One face of this target mixes grease and charge: aromatic and aliphatic side chains from its strands and a helix lie beside basic residues, with loops forming a more polar rim. This is the surface the binder, a nanobody, covers in the models. The target is a Ubiquitin Mut7-C domain-containing protein from Desulfobacterales, and the sequence shown may be one domain of it.

Target sequence: MTAMALQLTVKLYGTLDKWVPGYQHESGCVVHLQASSTVADLIGQLGIPPRSVGIVSVNGRMARKADLLPDRAVVKVFHPIFGG

Starting nanobody: QVQLVESGGGLVQAGASLRLSCAASGSISSGDINIMGWYRQAPGKQRELVAAIRLGDGDTNYADSVKGRFTISRDRAKNMVYLQMNSLKPEDTAVYYCNFVGFSRYELYESWGQGTQVTVSS

Backbone model:
Amino acid sequence: MTAMALQLTVKLYGTLDKWVPGYQHESGCVVHLQASSTVADLIGQLGIPPRSVGIVSVNGRMARKADLLPDRAVVKVFHPIFGG
Amino acid sequence: QVQLVESGGGLVQAGASLRLSCAASGSISSGDINIMGWYRQAPGKQRELVAAIRLGDGDTNYADSVKGRFTISRDRAKNMVYLQMNSLKPEDTAVYYCNFVGFSRYELYESWGQGTQVTVSS
Repeated sequence: MTAMALQLTVKLYGTLDKWVPGYQHESGCVVHLQASSTVADLIGQLGIPPRSVGIVSVNGRMARKADLLPDRAVVKVFHPIFGG
Repeated sequence: QVQLVESGGGLVQAGASLRLSCAASGSISSGDINIMGWYRQAPGKQRELVAAIRLGDGDTNYADSVKGRFTISRDRAKNMVYLQMNSLKPEDTAVYYCNFVGFSRYELYESWGQGTQVTVSS
């Protein structure tokens, strides 16, 4: 059996970039997670407090914290001012 | 599609004020969540958020570096957003970009302006 890792591209909106040192908005940041990881797992890996997260978009569609992440997803994470 | 037009940039001395304006036009639905804001990019630096405002209720979000000096506001009737920049510092020198993010039930829309230069001399 071969374990699969996820590679995700994350873009942050609002002041969330303050939690992710070295973040570059144009390219976003690349995050690696275990297979079967969720949106919540990604937020935890980034070090963003859950109360600082509003809307999350996965590949252009709104997602919930428990949703599984597809490999190579583009994930956009928004400050609560954007709703959520 | 939403189109954005910025204005109000220029060259000023440290301590001065400037007001940036951004006009949004195109398909803007009042039933959606619509956020406008300003990002800036100095030469050799990364683009960073300056301020954002939710058009519907006026809720705001500011970068720590500008709190107390910059104020974002909106004119809902004109789909205009303004950035009042007071007590300008040379560190505020950058190209300022207007940004629009709209959320419908299933889609996210994002637009950027072409930018307006702000230069603060010491």

Residues are numbered sequentially along each chain, not by an antibody scheme. On the target, the greasy part of the site includes Tyr13, Ile55, Met62, Phe78, Ile81 and Phe82. Arg61 and Lys76 bring positive charge, and Gly14, Thr15, Gln24 and His25 belong to the loops around them. Structures and outcomes alike are computed, by comparing how a structure prediction model rates each interface, and nothing here is measured. The starting nanobody has no reliably modelled pose, so its contacts can't be read. It is the first running best, and each design below changes the running best of the moment.

The first design carries R54F, in CDR2. If the binder is edited this way, it is predicted to bind the target less strongly, so the starting nanobody stays the running best. The mutation trades a long, positively charged side chain for a flat, neutral aromatic one. Neither version is placed with confidence, so the contacts can't say why the trade hurts.

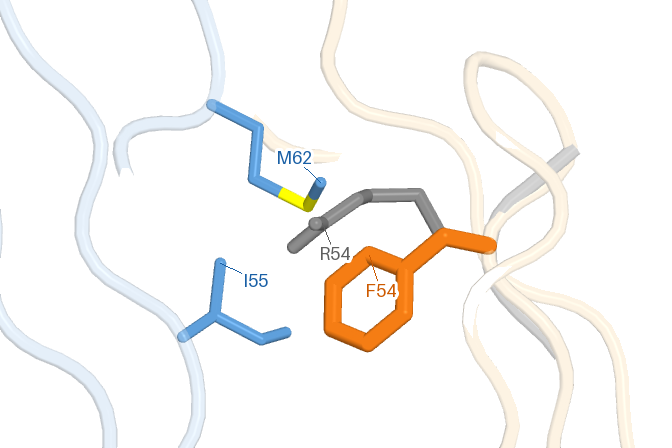
R54F, with the old binder laid onto the new pose: the old side chain is gray, the new one orange, and the target's Ile55 and Met62 blue. These views use one predicted model apiece and draw its polar contacts as dashes; a bond that most other predictions lack is treated as absent in the text.

Next come I33L and I35M in CDR1, together with R54M in CDR2: a worse binder, by prediction, and the running best is unchanged. The two CDR1 mutations swap one greasy side chain for another, while R54M removes a positive charge. With no dependable pose before or after, the loss can't be assigned to any of the three.

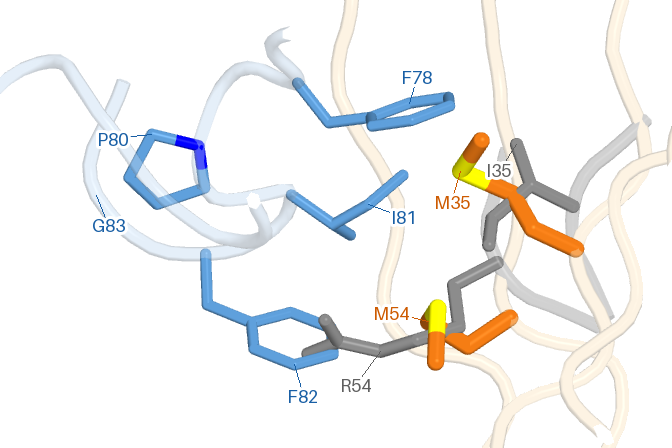
R54M and I35M, drawn with the target's Phe78, Pro80, Ile81, Phe82 and Gly83.

T60Y in CDR2 is now paired with E107T in CDR3. Against the target, this variant is predicted to perform about on par with the running best, and it isn't carried forward. One mutation adds a large aromatic ring and the other removes a negative charge. The pose is still uncertain, so it is unclear whether either residue meets the target at all.

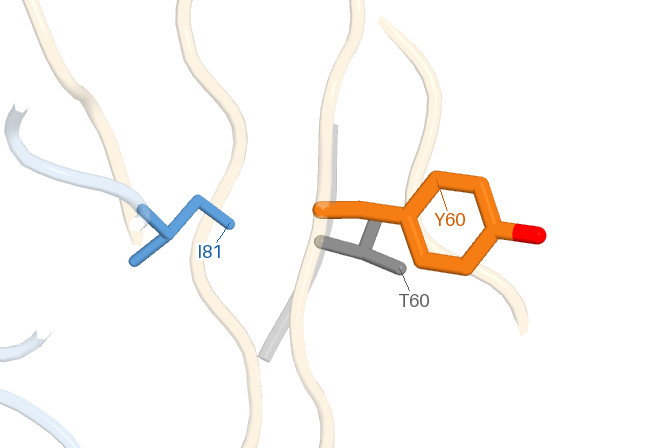
T60Y, drawn with the target's Ile81.

Here the binder carries D59K in CDR2 and S104D in CDR3, a combination modelled as roughly matching the running best, which stays as it was. Position 59 flips from negative to positive, while position 104 gains a negative charge. Those are sizeable chemical changes for so little predicted effect, and without a trustworthy pose the contacts offer no explanation.

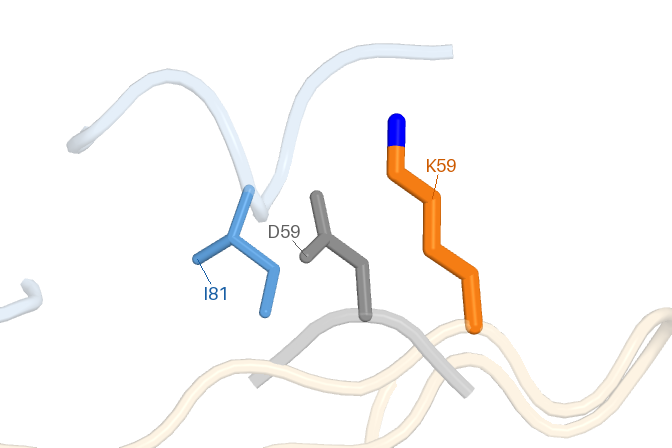
D59K, drawn with the target's Ile81.

S104D returns, this time with I53V in CDR2. If the binder is edited by this pair, it is expected to bind about as strongly as before, and the running best again stays put. I53V is a gentle trim, one carbon off a greasy side chain. Neither residue can be placed confidently against the target, so the result says little about what each one does.

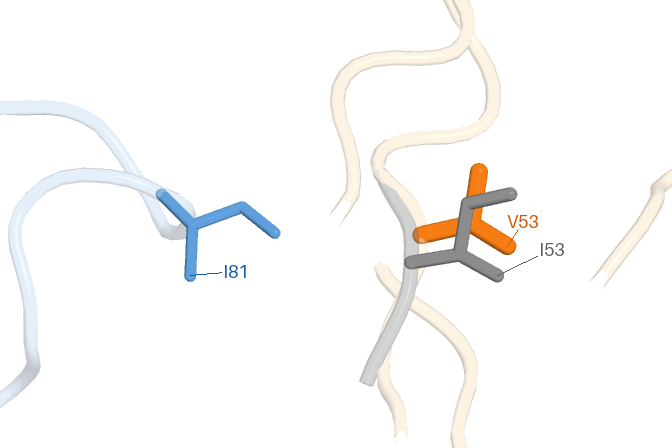
I53V, drawn with the target's Ile81.

N61K in CDR2 and L108M in CDR3: a better binder, according to the model, and the new running best. The interface also comes into focus. Lys61 lies against the target's His79 and Ile81. Met108 nestles against Ser57, Gly60, Lys76 and Phe78, and its backbone hydrogen-bonds with the backbone of Gly60. A plausible reason is that both new side chains are long and flexible, with plenty of carbon to cover this surface. The old contacts are unknown, though, and the two mutations arrive together, so neither can claim the gain.

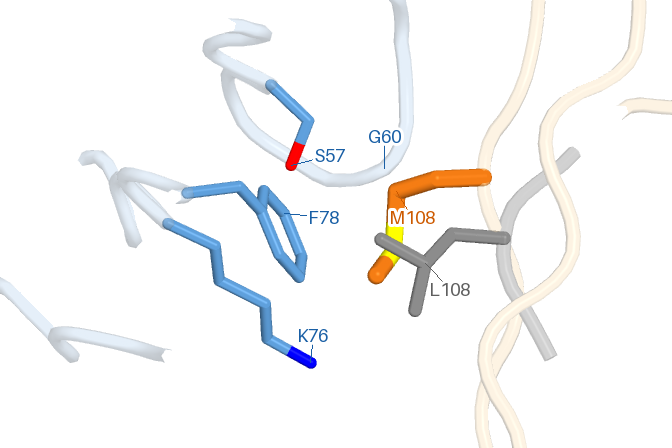
L108M, drawn with the target's Ser57, Gly60, Lys76 and Phe78.

Three mutations follow: I35V in CDR1, with Y106L and E107R in CDR3. Against the target, this variant is predicted to perform better than the running best, and it takes over. Ile35 made only marginal contact with the target's Ile81, whereas Val35 sits against Phe82. Position 106 keeps its backbone hydrogen bond with Met62, and the new leucine also covers that residue's side chain, a greasy match that may help. Glu107 grazed Gly60, Arg61 and Met62; Arg107 now lies along Arg61 despite their like charges, which makes its part in the gain hard to explain. The three effects can't be separated.

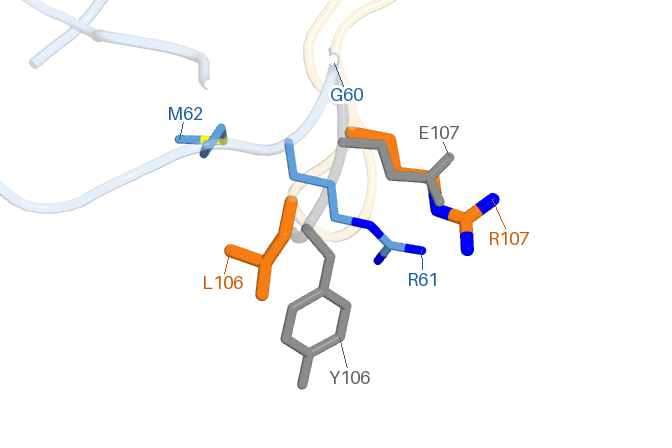
Y106L and E107R, drawn with the target's Gly60, Arg61 and Met62.

This version of the binder carries R107Y and E110D, both in CDR3, and is predicted to underperform the running best, which is kept. Tyr107 still rests on the target's Arg61, now without the like charge. Asp110 is one carbon shorter than glutamate, yet it keeps the hydrogen bond and packing with Tyr13 and the salt bridge with Lys76. Elsewhere, Leu106 loses its packing on Met62 while Met108 regains Ser57. With so much preserved, the contacts don't really explain the drop.

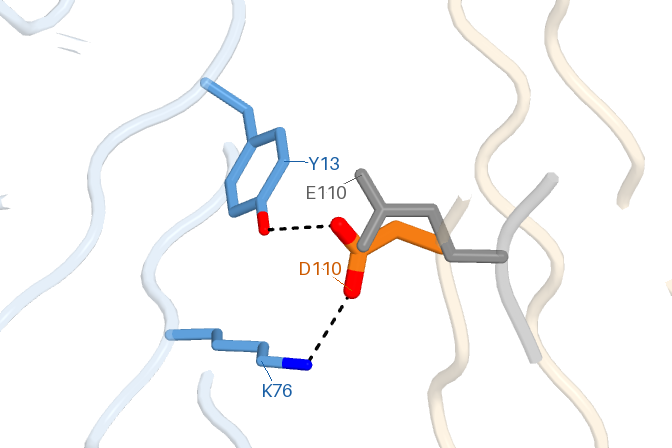
E110D, drawn with the target's Tyr13 and Lys76.

The next pair is F103Y and L106N, again in CDR3. If the binder is edited this way, it is predicted to bind far less strongly, so the running best stands. Phe103 had been buried against the target's Ile55, Met62 and Phe78, and Leu106 against Met62. In the new model neither residue has a dependable position. Both mutations bring polar groups to greasy surroundings, a likely source of trouble, although the pair doesn't show which one matters more.

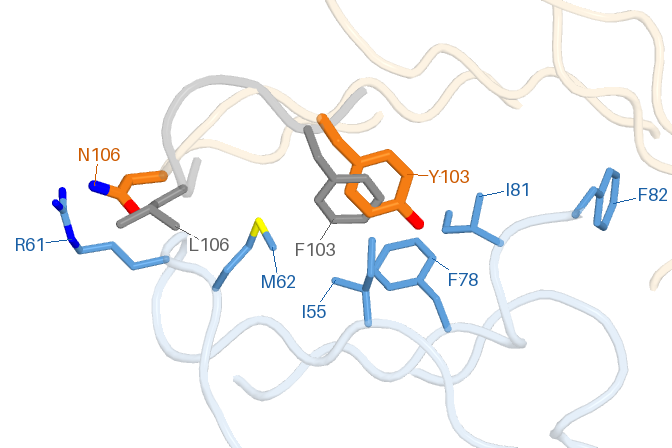
F103Y and L106N, drawn with the target's Ile55, Arg61, Met62, Phe78, Ile81 and Phe82.

R54M in CDR2 and V101I in CDR3: a much worse binder, as modelled, and no change to the running best. Arg54's side chain had been hydrogen-bonding to the backbone of the target's Pro80 and Ile81, while Val101 sat against Phe78 and Phe82. Both placements become unreliable. Methionine can't replace arginine's hydrogen bonds, which may be part of the problem, but this design alone doesn't separate the two mutations.

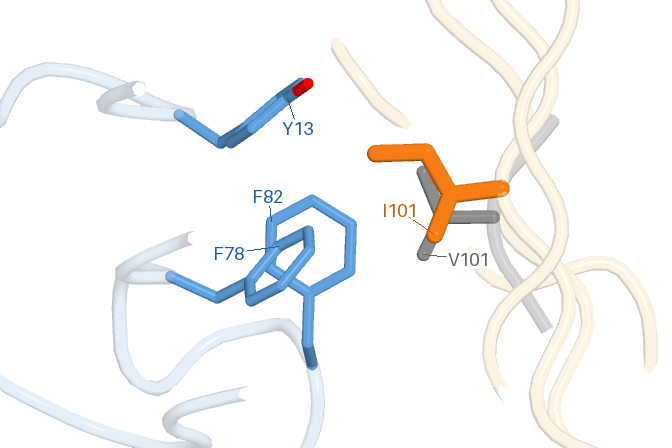
V101I, drawn with the target's Tyr13, Phe78 and Phe82.

L106G now joins M108L in CDR3. Against the target, this variant is predicted to outperform the running best, and it becomes the new one. Gly106 gives up the side-chain packing on Met62 but keeps the backbone hydrogen bond there. Leu108, the residue the starting nanobody had, keeps its own backbone bond with Gly60 and its hold on Lys76 and Phe78, and packs on Gly60 as well. In the framework, Gln46 gains hydrogen bonds to Gln24 and to the backbone of His25, and Leu49 reaches Thr15 as Lys61 leaves it. It seems that position 106 can do its job through the backbone alone, though the pair shares the credit.

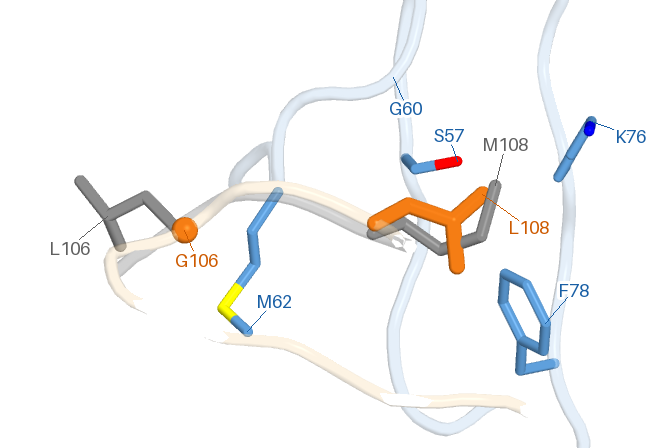
M108L and L106G, drawn with the target's Ser57, Gly60, Met62, Lys76 and Phe78.

Now the binder carries V35I in CDR1 with D59Y and K61N in CDR2, and it is predicted to fall far short of the running best, which remains in place. Ile35 still packs on the target's Phe82, and Tyr59 still meets Ile81, as the aspartate did. The visible loss is at position 61, where the shorter asparagine keeps Ile81 but no longer reaches His79. That may contribute, yet it looks small beside so large a predicted drop.

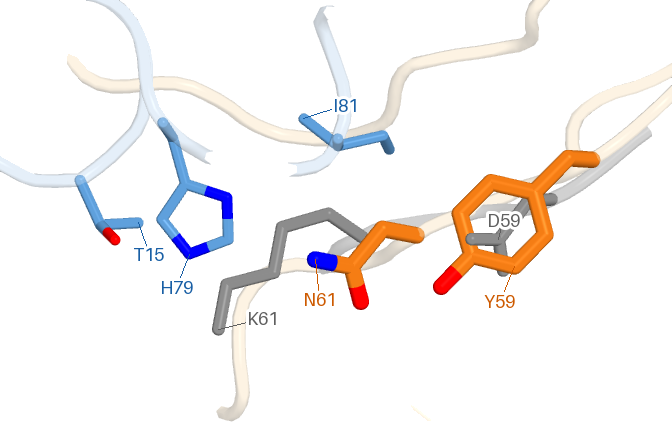
K61N and D59Y, drawn with the target's Thr15, His79 and Ile81.

D59G and K61N in CDR2 are combined with V101L in CDR3. With these mutations the binder is expected to bind much less strongly, and the running best holds. Gly59, with no side chain, scarcely meets the target's Ile81, and Asn61 again gives up His79. Leu101 keeps Phe78 and Phe82 and adds Tyr13. Meanwhile the framework loses Tyr39's hydrogen bond to the backbone of Gly14, Gln46's bond to Gln24 and Leu49's contact with Thr15. The lost reach in CDR2 is a reasonable suspect, but the three mutations can't be told apart.

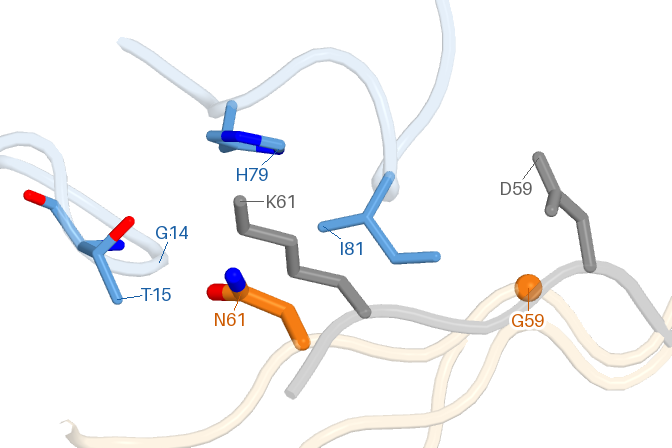
K61N and D59G, drawn with the target's Gly14, Thr15, His79 and Ile81.

A52Y in CDR2 and E110D in CDR3: a far worse binder, the model predicts, and not one to carry forward. Small Ala52 had rested on the target's Ile81; bulky Tyr52 lies on Gly14 and Phe82 instead. Asp110 keeps its hydrogen bond to Tyr13 and its salt bridge with Lys76 but loses the packing on Tyr13. Gln46 trades its contacts with Gln24 and His25 for a hydrogen bond to the backbone of Tyr23, while Tyr39 picks up His25 and Val101 picks up Tyr13. The tyrosine's size may force some of this rearrangement, though E110D changes at the same time.

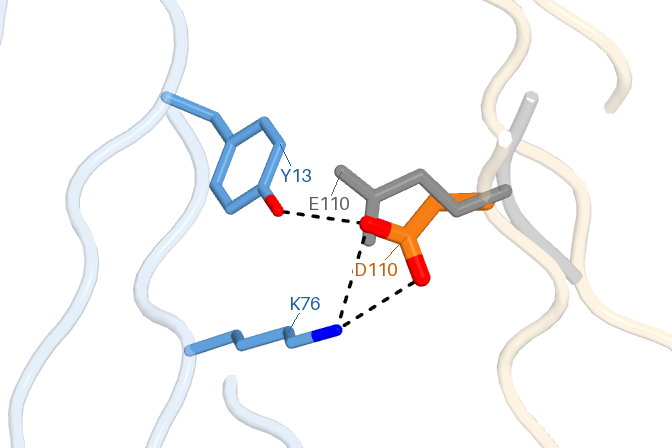
E110D, drawn with the target's Tyr13 and Lys76.

Then D59Y, in CDR2, is tried alongside R107G, in CDR3. Against the target, this variant is predicted to perform far worse than the running best, which stays. Tyr59 packs on Ile81 just as Asp59 did. Gly107 removes the like-charge approach to Arg61 and leaves only faint contact with Gly60 and Met62. Phe103 gains Phe82, but Gln46 loses its hydrogen bonds to Gln24 and His25, and Leu49 loses Thr15. Glycine's extra flexibility may unsettle the loop; the contacts alone don't settle it.

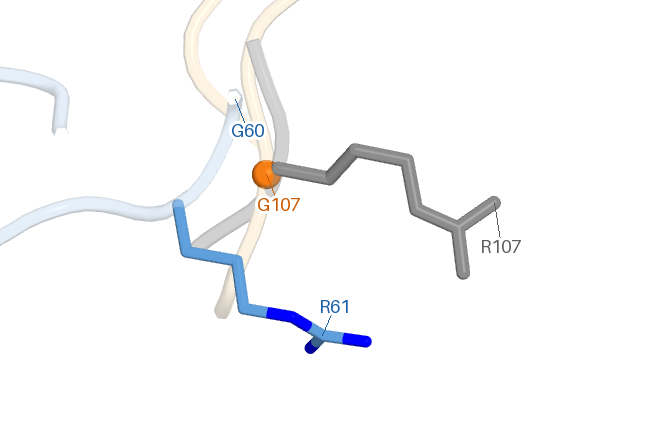
R107G, drawn with the target's Gly60 and Arg61.

V101I comes back, this time alone. The binder carrying it is predicted to outperform the running best and replaces it. Val101 packed on the target's Phe78 and Phe82; Ile101 keeps both and adds Tyr13, while Leu49 loses Thr15. One extra carbon in a greasy pocket probably accounts for the added contact. Because nothing else changes, this gain belongs to V101I, and it suggests that R54M did the damage when the two were paired, although the rest of the binder was different then.

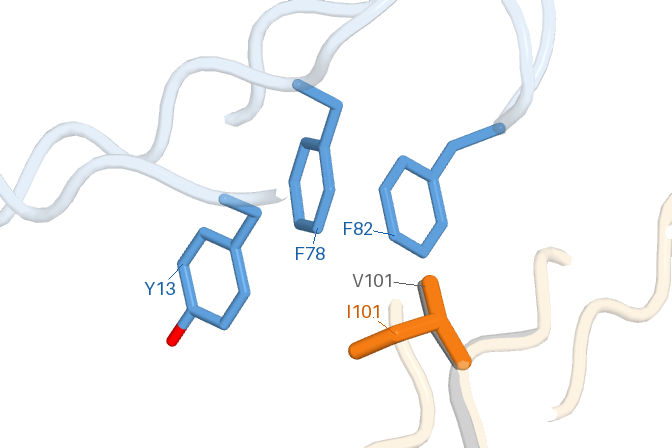
V101I, drawn with the target's Tyr13, Phe78 and Phe82.

D59Y appears once more, now with K61L beside it in CDR2. If the binder is edited by this pair, it is predicted to bind more strongly, and it becomes the running best. Tyr59 again covers Ile81, and Leu61 touches the same Thr15, His79 and Ile81 that Lys61 did. Around them, Ile33 gains Phe82 and Gln46 gains a hydrogen bond to Asp17 but loses the one to His25. Arg54 keeps its hydrogen bond to the backbone of Ile81 and loses the one to Pro80, along with its packing on Ile81. Leucine may suit position 61 because it covers the same surface without a charge to keep in water, but the pair isn't separated.

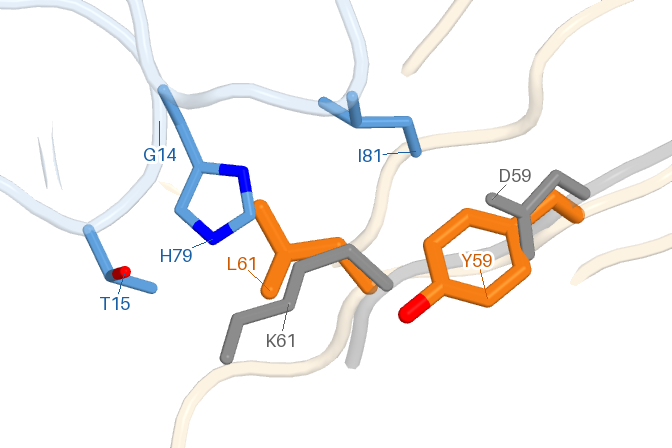
K61L and D59Y, drawn with the target's Gly14, Thr15, His79 and Ile81.

That design is the best overall, predicted to bind far more strongly than the starting nanobody, and its pose is modelled with confidence. It differs from the start by I35V, D59Y, N61L, V101I, Y106G and E107R; position 108 went to methionine and back to leucine.

Final nanobody: QVQLVESGGGLVQAGASLRLSCAASGSISSGDINVMGWYRQAPGKQRELVAAIRLGDGYTLYADSVKGRFTISRDRAKNMVYLQMNSLKPEDTAVYYCNFIGFSRGRLYESWGQGTQVTVSS

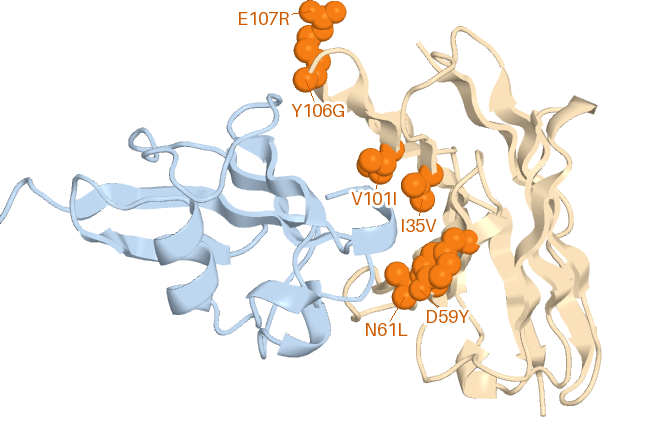
The whole final complex, with the target in pale blue, the binder in pale orange, and the side chains that differ from the start as orange spheres.

What the predictions favor, above all, is a greasy CDR3 core. Position 101 wants isoleucine against Tyr13, Phe78 and Phe82, the one preference here backed by an isolated gain. Phenylalanine at 103 fills the space by Ile55, Met62 and Phe78, and its only replacement, tyrosine, came in a design that fell sharply. Position 108 accepts leucine or methionine, while its backbone pairs with Gly60. Position 106 needs little side chain, since glycine keeps the backbone bond with Met62.

Around that core, a few polar contacts seem worth protecting. Glu110 bonds with Tyr13 and Lys76, and both designs that shortened it to aspartate lost ground, each with another mutation present. Arg54 reaches the backbone of the target's helix, and every design that replaced it did worse, once with no other change. Arginine at 107 is favored over tyrosine or glycine in the combinations tried, for reasons the contacts leave open.

CDR1 and CDR2 cover the helix side. Valine at 35 suits Phe82, and a long side chain with plenty of carbon, leucine or lysine, suits 61 better than asparagine seems to. Tyrosine at 59 is part of the best design but also of two poor ones, so it depends on its partners or adds little itself. The things to avoid, as far as these predictions go, are polar groups in the greasy core, the loss of Arg54, and probably bulk at position 52.